Interviewer: What chemical problem does this site on the Rieske domain-containing protein pose?

Designer: The surface is rich in acidic side chains, interspersed with aromatic and aliphatic ones across strands and loops. A binder has to cover the greasy parts while finding partners for the charges and backbone groups it takes away from water. Every structure and outcome here is computed, not measured, with a model predicting each complex and rating its interface.

Interviewer: The target sequence is: MNTEIEPIHIGQEDDIEVGSVENFEHEEIDYAIFRLESGFFATQGHCVCADQTFLSESNVEGEELECASCGNTFSIVSGDPTSDLELPPLRIYEIYEEEGEIYLNL

The starting antibody Fv is: VH: EVQLQQSGAELVRPGALVKLSCKASGFTIRHQNMHWVKQRPEQGLEWIGWIFPLTGRTIYDPRFRGKASITADTSSNTAYLQLSSLTSEDAAVYYCATIVRPEYQALDYWGQGTTLTVSA VL: DIQMTQSPSSLFASLGGKVTITCKASQDVNRWLAWFQHKPGKGPRLLIHYASKLAPGIPSRFSGSGSGRDYSFSISNLEPEDIATYYCLQDYSRETFGGGTKLEIK

Folding the sequences together gives this model.
């Protein structure tokens, strides 16, 4: 018998403007939800810098985010650092779309 | 009950290619990130990457790009790890794992491991 | 990557006794720290998540604590079944593991 895993509903795809990022909190955990021209992406909600700044406050340019506090950049798609290559990569989560709704997959 | 059953031990030659399997039961992998982890003796555990089977999207640690290829087949409920151009440094135990309880944020279900030996 | 320094690498203890294992992160992981038990021929078993929360079915003689960069894991009332290797895992950023602690009981 399969265990059904409840989908984590973020919202509607039109709730997030292309080129922007929003914070999403689920079960006391923050996630950063990005909408790019290529689709939706999710990362951990907080940067790996000492300030652990909300990544929803990042500048978004193409497929890169720039942390508002430390100024370092990361790939939104892979989570890899792109400015200081010694930084820890971000945890990446999958988002999927069904019937105009977006869901977070952990 | 949730279970991840991995394929049996492999003995391969350097330069060869191997494909390891991880069959899930008790849940569908369709909406589950399926992770792979490498363990070498005395070196602990290294995360390789995951696949999201619904979309086929993969994420790899940079150290495994070009070495590892993760795939999945939702109809057989099975994830796969392919390793290419094998060397002695690929000899390890490989685990598949997933997060069944999202509130844990931790890999709470693991396969039993597959031992890969690379002969000289 | 966030490096996890786990100590000690091995230890010996007596039945009925108590042991404590530590993990120190190279940076603040905000309590996103899990502990696993690993026995030969089996996959790792989740014991503790979010630094201190017991996984379902895990006896209360297992415990965890800590915050920031410094985390501890303890087993009290040691039983023969506790012979295993124990690992910490941070999942604040892309997952990294501690080096493990091999527990022997004499």
């Amino acid at each position: 018998m399969n265990t059904e895993i409840e989908p984590i509903h973020i919202g509607q795809e039109d709730d997030i403007e292309v080129g922007s990022v929003e914070n999403f909190e689920h079960e006391e955990i923050d996630y950063a939800i990005f909408r790019l021209e290529s689709g939706f992406f999710a990362t951990q909600g907080h940067c790996v810098c000492a300030d652990q700044t909300f990544l929803s406050e990042s500048n978004v340019e193409g497929e890169e985010l720039e942390c508002a506090s430390c100024g370092n950049t990361f790939s939104i798609v892979s989570g890899d650092p792109t400015s200081d290559l010694e930084l820890p990569p971000l945890r990446i989560y999958e988002i999927y779309e069904e019937e105009g709704e977006i869901y977070l997959n952990l | 009950e949730v279970q991840l059953q991995q394929s049996g031990a492999e003995l391969v030659r350097p330069g060869a290619l191997v494909k390891l399997s991880c069959k899930a039961s008790g849940f569908t992998i369709r909406h589950q990130n399926m992770h792979w982890v490498k363990q070498r003796p005395e070196q602990g555990l290294e995360w390789i990457g995951w696949i999201f089977p619904l979309t086929g999207r993969t994420i790899y640690d940079p150290r495994f790009r070009g070495k590892a290829s993760i795939t999945a087949d939702t109809s057989s409920n099975t994830a796969y790890l392919q390793l290419s151009s094998l060397t002695s440094e690929d000899a390890a135990v490989y685990y598949c794992a997933t997060i069944v309880r999202p509130e844990y944020q931790a890999l709470d279900y693991w396969g039993q491991g597959t031992t890969l030996t690379v002969s000289a | 990557d966030i490096q996890m320094t786990q100590s000690p690498s091995s230890l010996f203890a007596s039945l009925g006794g108590k042991v404590t294992i530590t993990c120190k992160a190279s940076q603040d992981v905000n309590r996103w720290l899990a502990w696993f038990q690993h026995k030969p021929g089996k996959g790792p078993r989740l014991l503790i998540h979010y630094a201190s929360k017991l996984a379902p079915g895990i006896p209360s003689r297992f415990s965890g604590s800590g915050s920031g960069r410094d985390y501890s894991f303890s087993i009290s009332n040691l039983e023969p079944e506790d012979i295993a290797t124990y690992y910490c895992l941070q999942d604040y950023s892309r997952e990294t593991f501690g080096g493990g602690t091999k527990l022997e009981i004499k």

How do we tell the residues apart?

Designer: Binder residues carry HC for the heavy chain or LC for the light chain, and unlabelled ones belong to the target. Numbering is sequential along each chain. Each variant is compared with the template, the best design so far.

Interviewer: What happens with HC R57K in CDR-H2, together with LC W32Y in CDR-L1?

Designer: The variant ranks about the same, so the template stays. HC Lys57 keeps the arginine's salt bridge to Glu94 and hydrogen bond to the Val77 backbone, though it no longer lies against Phe41. LC Tyr32 rests on Ile29 as the tryptophan does. Both replacements seem to preserve the main chemistry.

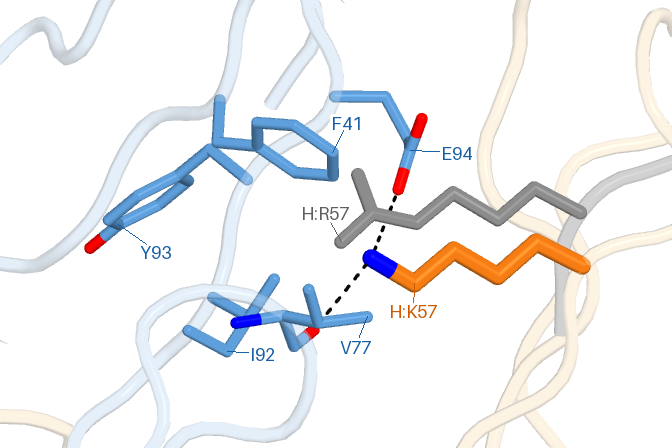
HC R57K near Phe41, Val77 and Glu94, with the old side chain gray, the new one orange and target residues blue. Only one of the repeated predictions is pictured each time, with dashes for its possible hydrogen bonds; some don't hold up in repeat predictions, and the text doesn't count them.

Interviewer: And LC Y92V, in CDR-L3?

Designer: It ranks worse and is dropped. LC Tyr92 only grazes Gln44, His46, Cys47, Gln52 and Arg91, yet with valine the model cannot place the binder reliably. The ring may fill space that a short, branched side chain cannot, although such light contacts leave this uncertain.

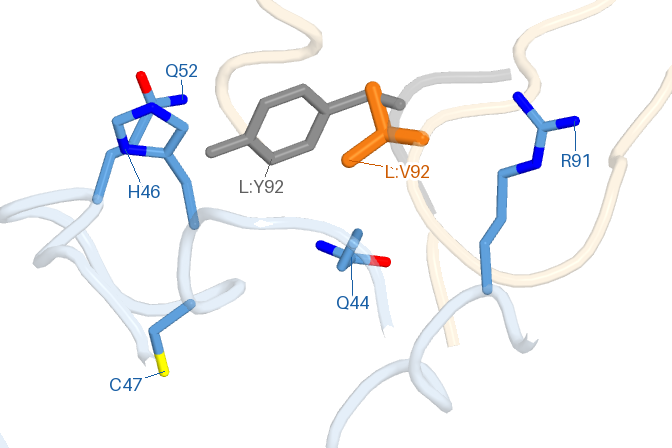
LC Y92V laid onto the template's pose, beside Gln44, His46, Cys47, Gln52 and Arg91.

Interviewer: What about HC G26T in CDR-H1?

Designer: The ranking hardly moves, and glycine stays. HC Gly26 hydrogen bonds through its backbone to Thr3, whereas threonine just brushes Asn2. That particular link to the target's N-terminus appears dispensable.

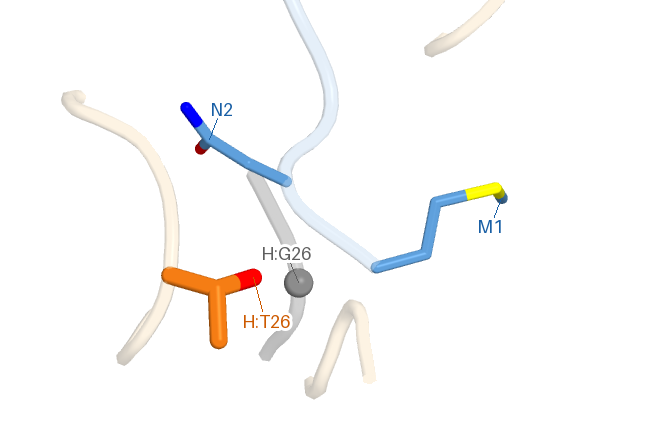
HC G26T beside Met1 and Asn2.

Interviewer: How does HC L54K in CDR-H2 fare with LC D91T in CDR-L3?

Designer: This pair ranks better and becomes the template. HC Lys54 retains the leucine's packing on Tyr96 and adds a salt bridge to Glu98. Lysine plausibly suits the spot because its hydrocarbon stem can cover a ring while its tip reaches an acid. LC Thr91 makes only faint contact with Arg91, giving up the aspartate's backbone hydrogen bond. Elsewhere, HC Thr55 gains a hydrogen bond to Glu94, and HC Glu103 comes close to the like-charged Glu27. Neither mutation can take the credit alone.

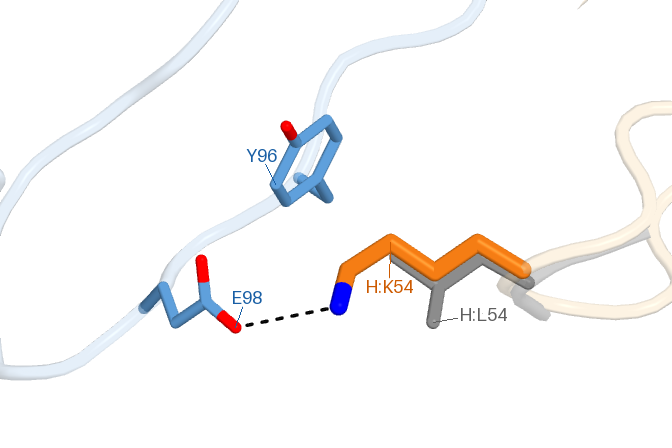
HC L54K with Tyr96 and Glu98.

Interviewer: What does HC H31K do in CDR-H1?

Designer: It ranks better, so the lysine is carried forward. The histidine packs on Tyr96 and hydrogen bonds to it, while the lysine lies against Glu4. Nearby, HC Thr28 gains a backbone-to-backbone hydrogen bond with Thr3. My inference is that lysine fits this acidic corner in a way that lets the loop settle along the target's N-terminus.

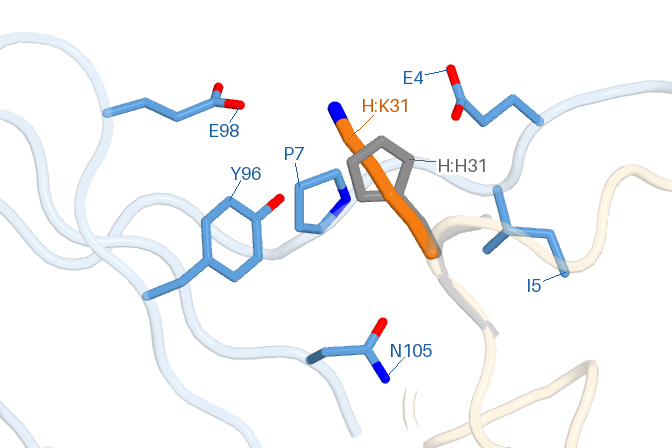
HC H31K among Glu4, Ile5, Tyr96, Glu98 and Asn105.

Interviewer: Suppose HC K31F is combined with HC F52S in CDR-H2.

Designer: That ranks far worse and is discarded. The binder shifts, and HC Phe31 makes a backbone hydrogen bond to Gln52 in place of the lysine's contact with Glu4. HC Phe52 lies across Glu94, Tyr96 and Asn105, but serine finds no lasting partner. Hydrogen bonds to the backbone of Ile92 and to the N-terminus also go. Losing either the charge or the ring could be responsible.

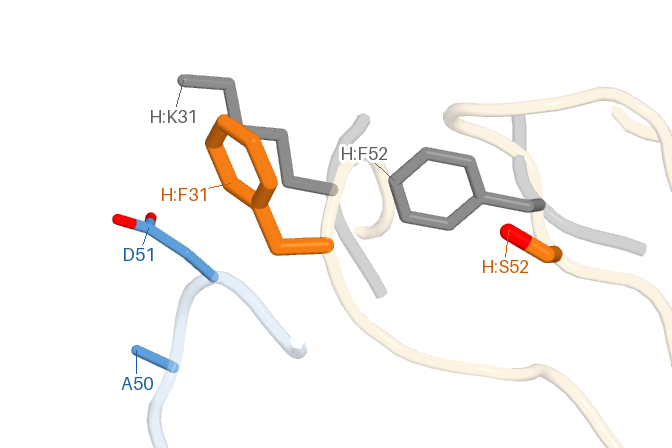
HC K31F and F52S near Ala50 and Asp51, with the template laid onto the variant's pose.

Interviewer: And HC F52L by itself?

Designer: Leucine ranks far worse, so phenylalanine remains. No dependable pose emerges to replace the packing on Glu94, Tyr96 and Asn105. Since leucine is also hydrophobic, the broad, flat shape of the ring is probably what this surface needs.

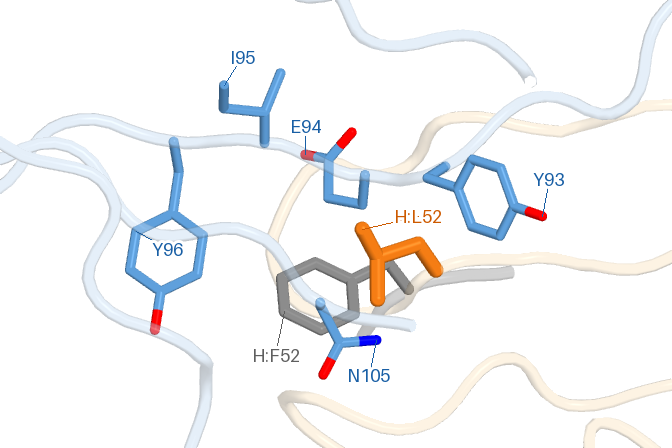
HC F52L laid onto the template's pose, by Glu94, Tyr96 and Asn105.

Interviewer: Where does LC R94K, in CDR-L3, land?

Designer: It ranks much worse than the template, which stands. Lysine keeps the salt bridge to Asp80 and the packing on Pro89. It loses the arginine's hydrogen bonds to the backbones of Ser78 and Pro89, and its own backbone bonds to Arg91 instead. HC Trp50 also loses its hydrogen bond to Ile92. Charge alone seems insufficient, perhaps because arginine's branched tip can serve an acid and a carbonyl at once.

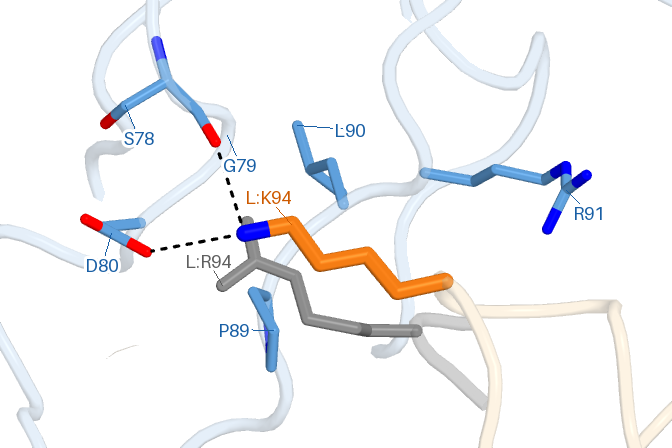
LC R94K with Ser78, Asp80, Pro89 and Arg91.

Interviewer: What of HC T28S in CDR-H1 with LC R94F?

Designer: Together they rank far worse, and neither is kept. HC Ser28 preserves the threonine's contacts with Thr3 and Glu4. LC Phe94 still covers Pro89 and makes a backbone bond to Arg91, but the links to Ser78 and Asp80 vanish, as does the HC Trp50 bond to Ile92. The resemblance to the lysine variant points toward the missing arginine, without clearing the serine.

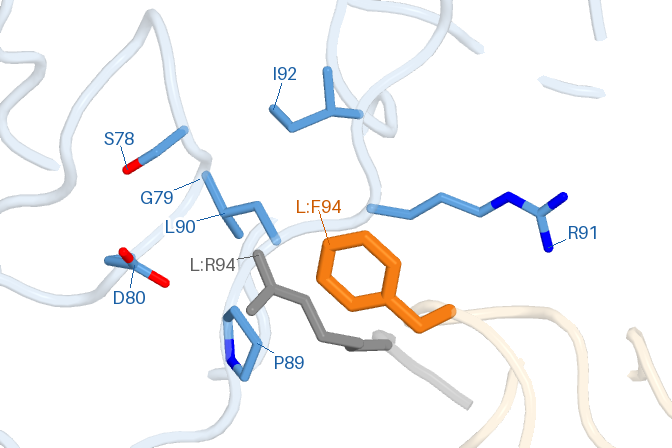
LC R94F with Ser78, Asp80, Pro89, Arg91 and Ile92.

Interviewer: How about HC K31R?

Designer: Arginine ranks far worse, and lysine stays. It trades the contact with Glu4 for packing on Tyr96 and a salt bridge to Glu98, which sounds attractive. However, HC Thr28 loses its backbone bond to Thr3, and HC Trp50 loses its contact with Tyr93 and its bond to Ile92. The bulkier tip may secure local contacts at the expense of the wider fit.

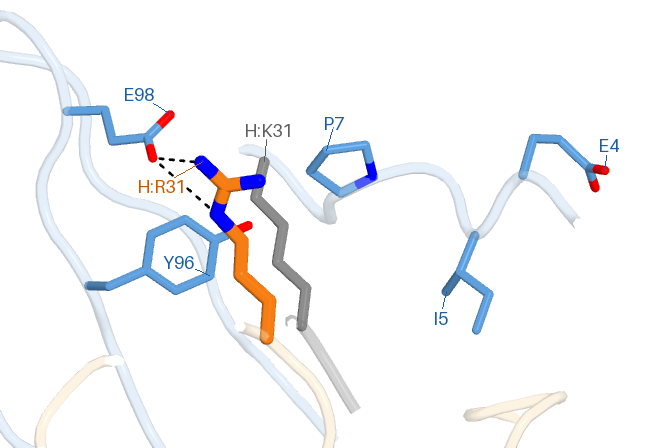
HC K31R among Glu4, Ile5, Tyr96 and Glu98.

Interviewer: What comes of LC W32E?

Designer: The variant ranks better and takes over as template. Glutamate packs on Ile29, as tryptophan does, so the differences lie around it. LC Tyr50 now rests on Glu28 and Ile29, LC Lys53 forms a salt bridge with Glu28, and the close like-charge approach of HC Glu103 to Glu27 disappears. HC Gln105 gives up contacts with Arg91 and Tyr93. Removing the bulky ring may let CDR-L2 move in, and nothing shows that the negative charge itself helps.

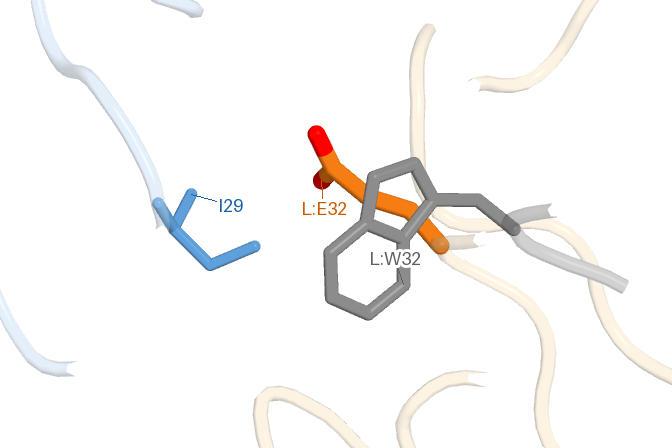
LC W32E beside Ile29.

Interviewer: And HC E103N, in CDR-H3?

Designer: It ranks far worse and is set aside. HC Glu103 packs against Glu27, and with asparagine the binder's placement becomes uncertain. Removing one of two neighboring acids might be expected to help, so the contacts do not explain this result.

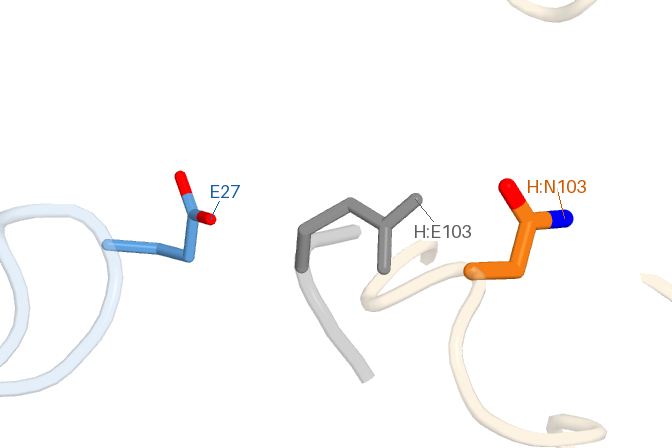
HC E103N laid onto the template's pose, next to Glu27.

Interviewer: What happens with HC T28W plus LC Y92R?

Designer: The template holds, as this pair ranks far worse. HC Trp28 has no consistent contact, forfeiting the threonine's backbone bond to Thr3. In this template LC Tyr92 is well engaged, packing on His46, Val48 and Gln52 and hydrogen bonding to Gln44, Cys47 and Gln52. Arginine merely skims Gln44 and Arg91. HC Lys31 also loses a salt bridge it now makes with Glu4. With two regions disturbed, the blame cannot be divided.

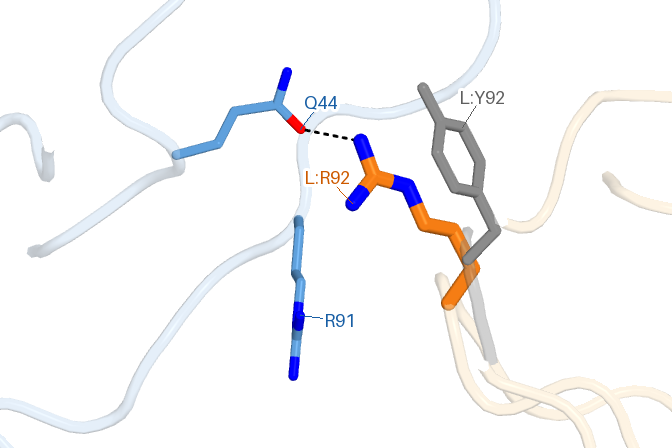
LC Y92R near Gln44 and Arg91, with the template laid onto the variant's pose.

Interviewer: What about the neighboring mutation, LC S93K?

Designer: That ranks far worse, so serine is retained. LC Ser93 lightly touches Gln44, Val48, Pro88, Pro89 and Arg91, and lysine yields no trustworthy pose. A small residue with so many near neighbors may have no room to grow, and Arg91 could repel an added positive charge.

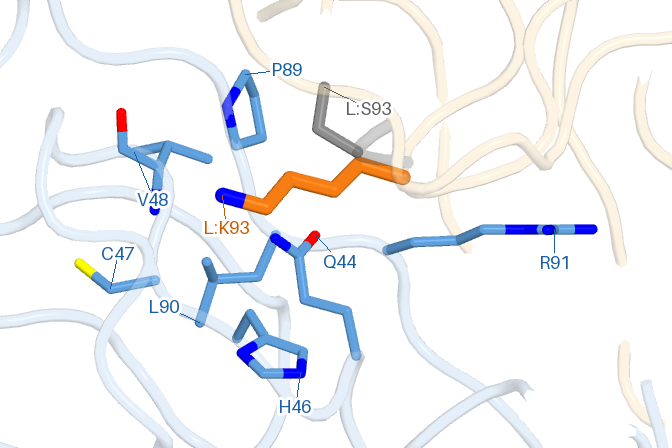
LC S93K laid onto the template's pose, among Gln44, Val48, Pro89 and Arg91.

Interviewer: And HC I99V in CDR-H3 with LC S93H?

Designer: This combination ranks much worse and is not adopted. The model cannot settle on a pose, so no new contacts can be read. Valine could weaken the packing that HC Ile99 makes on Leu106, and histidine could crowd the serine's space. Crowding would fit the lysine result, but neither mutation is isolated here.

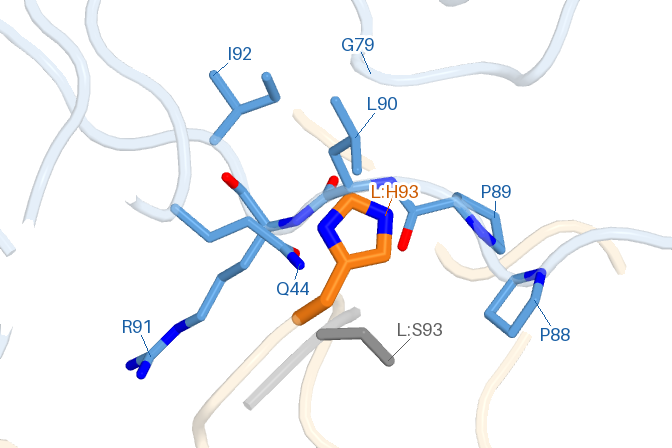
LC S93H laid onto the template's pose, among Gln44, Pro88, Pro89 and Arg91.

Interviewer: How does HC F27L in CDR-H1 do alongside LC Y92L?

Designer: The pair ranks far worse, leaving the template unchanged. HC Leu27 packs on Ile5 just as phenylalanine does. LC Leu92 loses the tyrosine's packing and hydrogen bonds, retaining only glancing contact with Gln44, Gln52 and Arg91. HC Asn33 also loses its bond to the Asn105 backbone. The tyrosine is the likelier cause, given the valine result, though HC Leu27 may contribute.

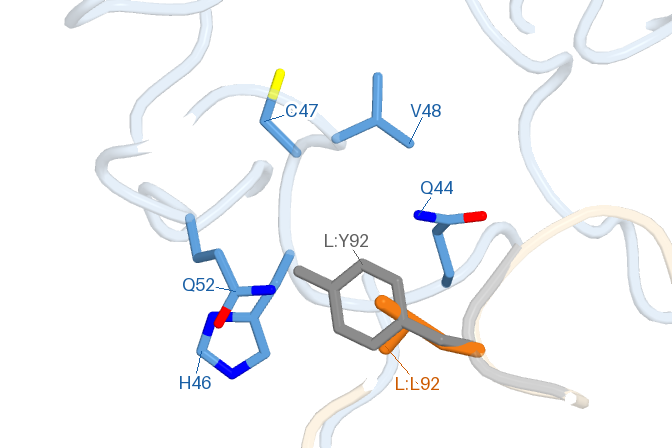
LC Y92L with Gln44, His46, Cys47, Val48 and Gln52.

Interviewer: Which design comes out best overall?

Designer: The one carrying HC H31K, HC L54K, LC W32E and LC D91T. It ranks far better than the start, with a confidently predicted interface, though whether it really binds is unknown.

Its sequence is: VH: EVQLQQSGAELVRPGALVKLSCKASGFTIRKQNMHWVKQRPEQGLEWIGWIFPKTGRTIYDPRFRGKASITADTSSNTAYLQLSSLTSEDAAVYYCATIVRPEYQALDYWGQGTTLTVSA VL: DIQMTQSPSSLFASLGGKVTITCKASQDVNRELAWFQHKPGKGPRLLIHYASKLAPGIPSRFSGSGSGRDYSFSISNLEPEDIATYYCLQTYSRETFGGGTKLEIK

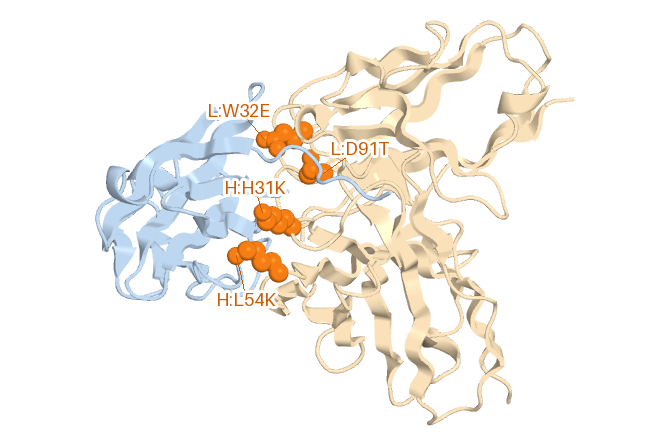
The whole final complex, with the target pale blue, the binder pale orange and side chains that differ from the start as orange spheres.

Interviewer: So what does this target want from a binder?

Designer: The predictions favor a flat aromatic ring at HC 52 over Glu94, Tyr96 and Asn105, and a tyrosine at LC 92 against His46, Val48 and Gln52. They favor arginine at LC 94, reaching the backbone around Ser78 and Pro89, with a small serine beside it at LC 93. Lysine is preferred at HC 31, where it pairs with Glu4 and Glu98 in the final model. Lysine at HC 54 and threonine at LC 91 are supported only as a pair. At LC 32, the slimmer glutamate is favored, with CDR-L2 meeting Glu28 and Ile29, and HC Glu103 is best kept, for reasons that remain unclear.

The predictions argue against replacing those two key rings with aliphatic side chains, enlarging LC 93, or assuming that lysine and arginine are interchangeable. Even on this acidic target, a positive charge appears useful only when its shape preserves the surrounding packing and backbone hydrogen bonds.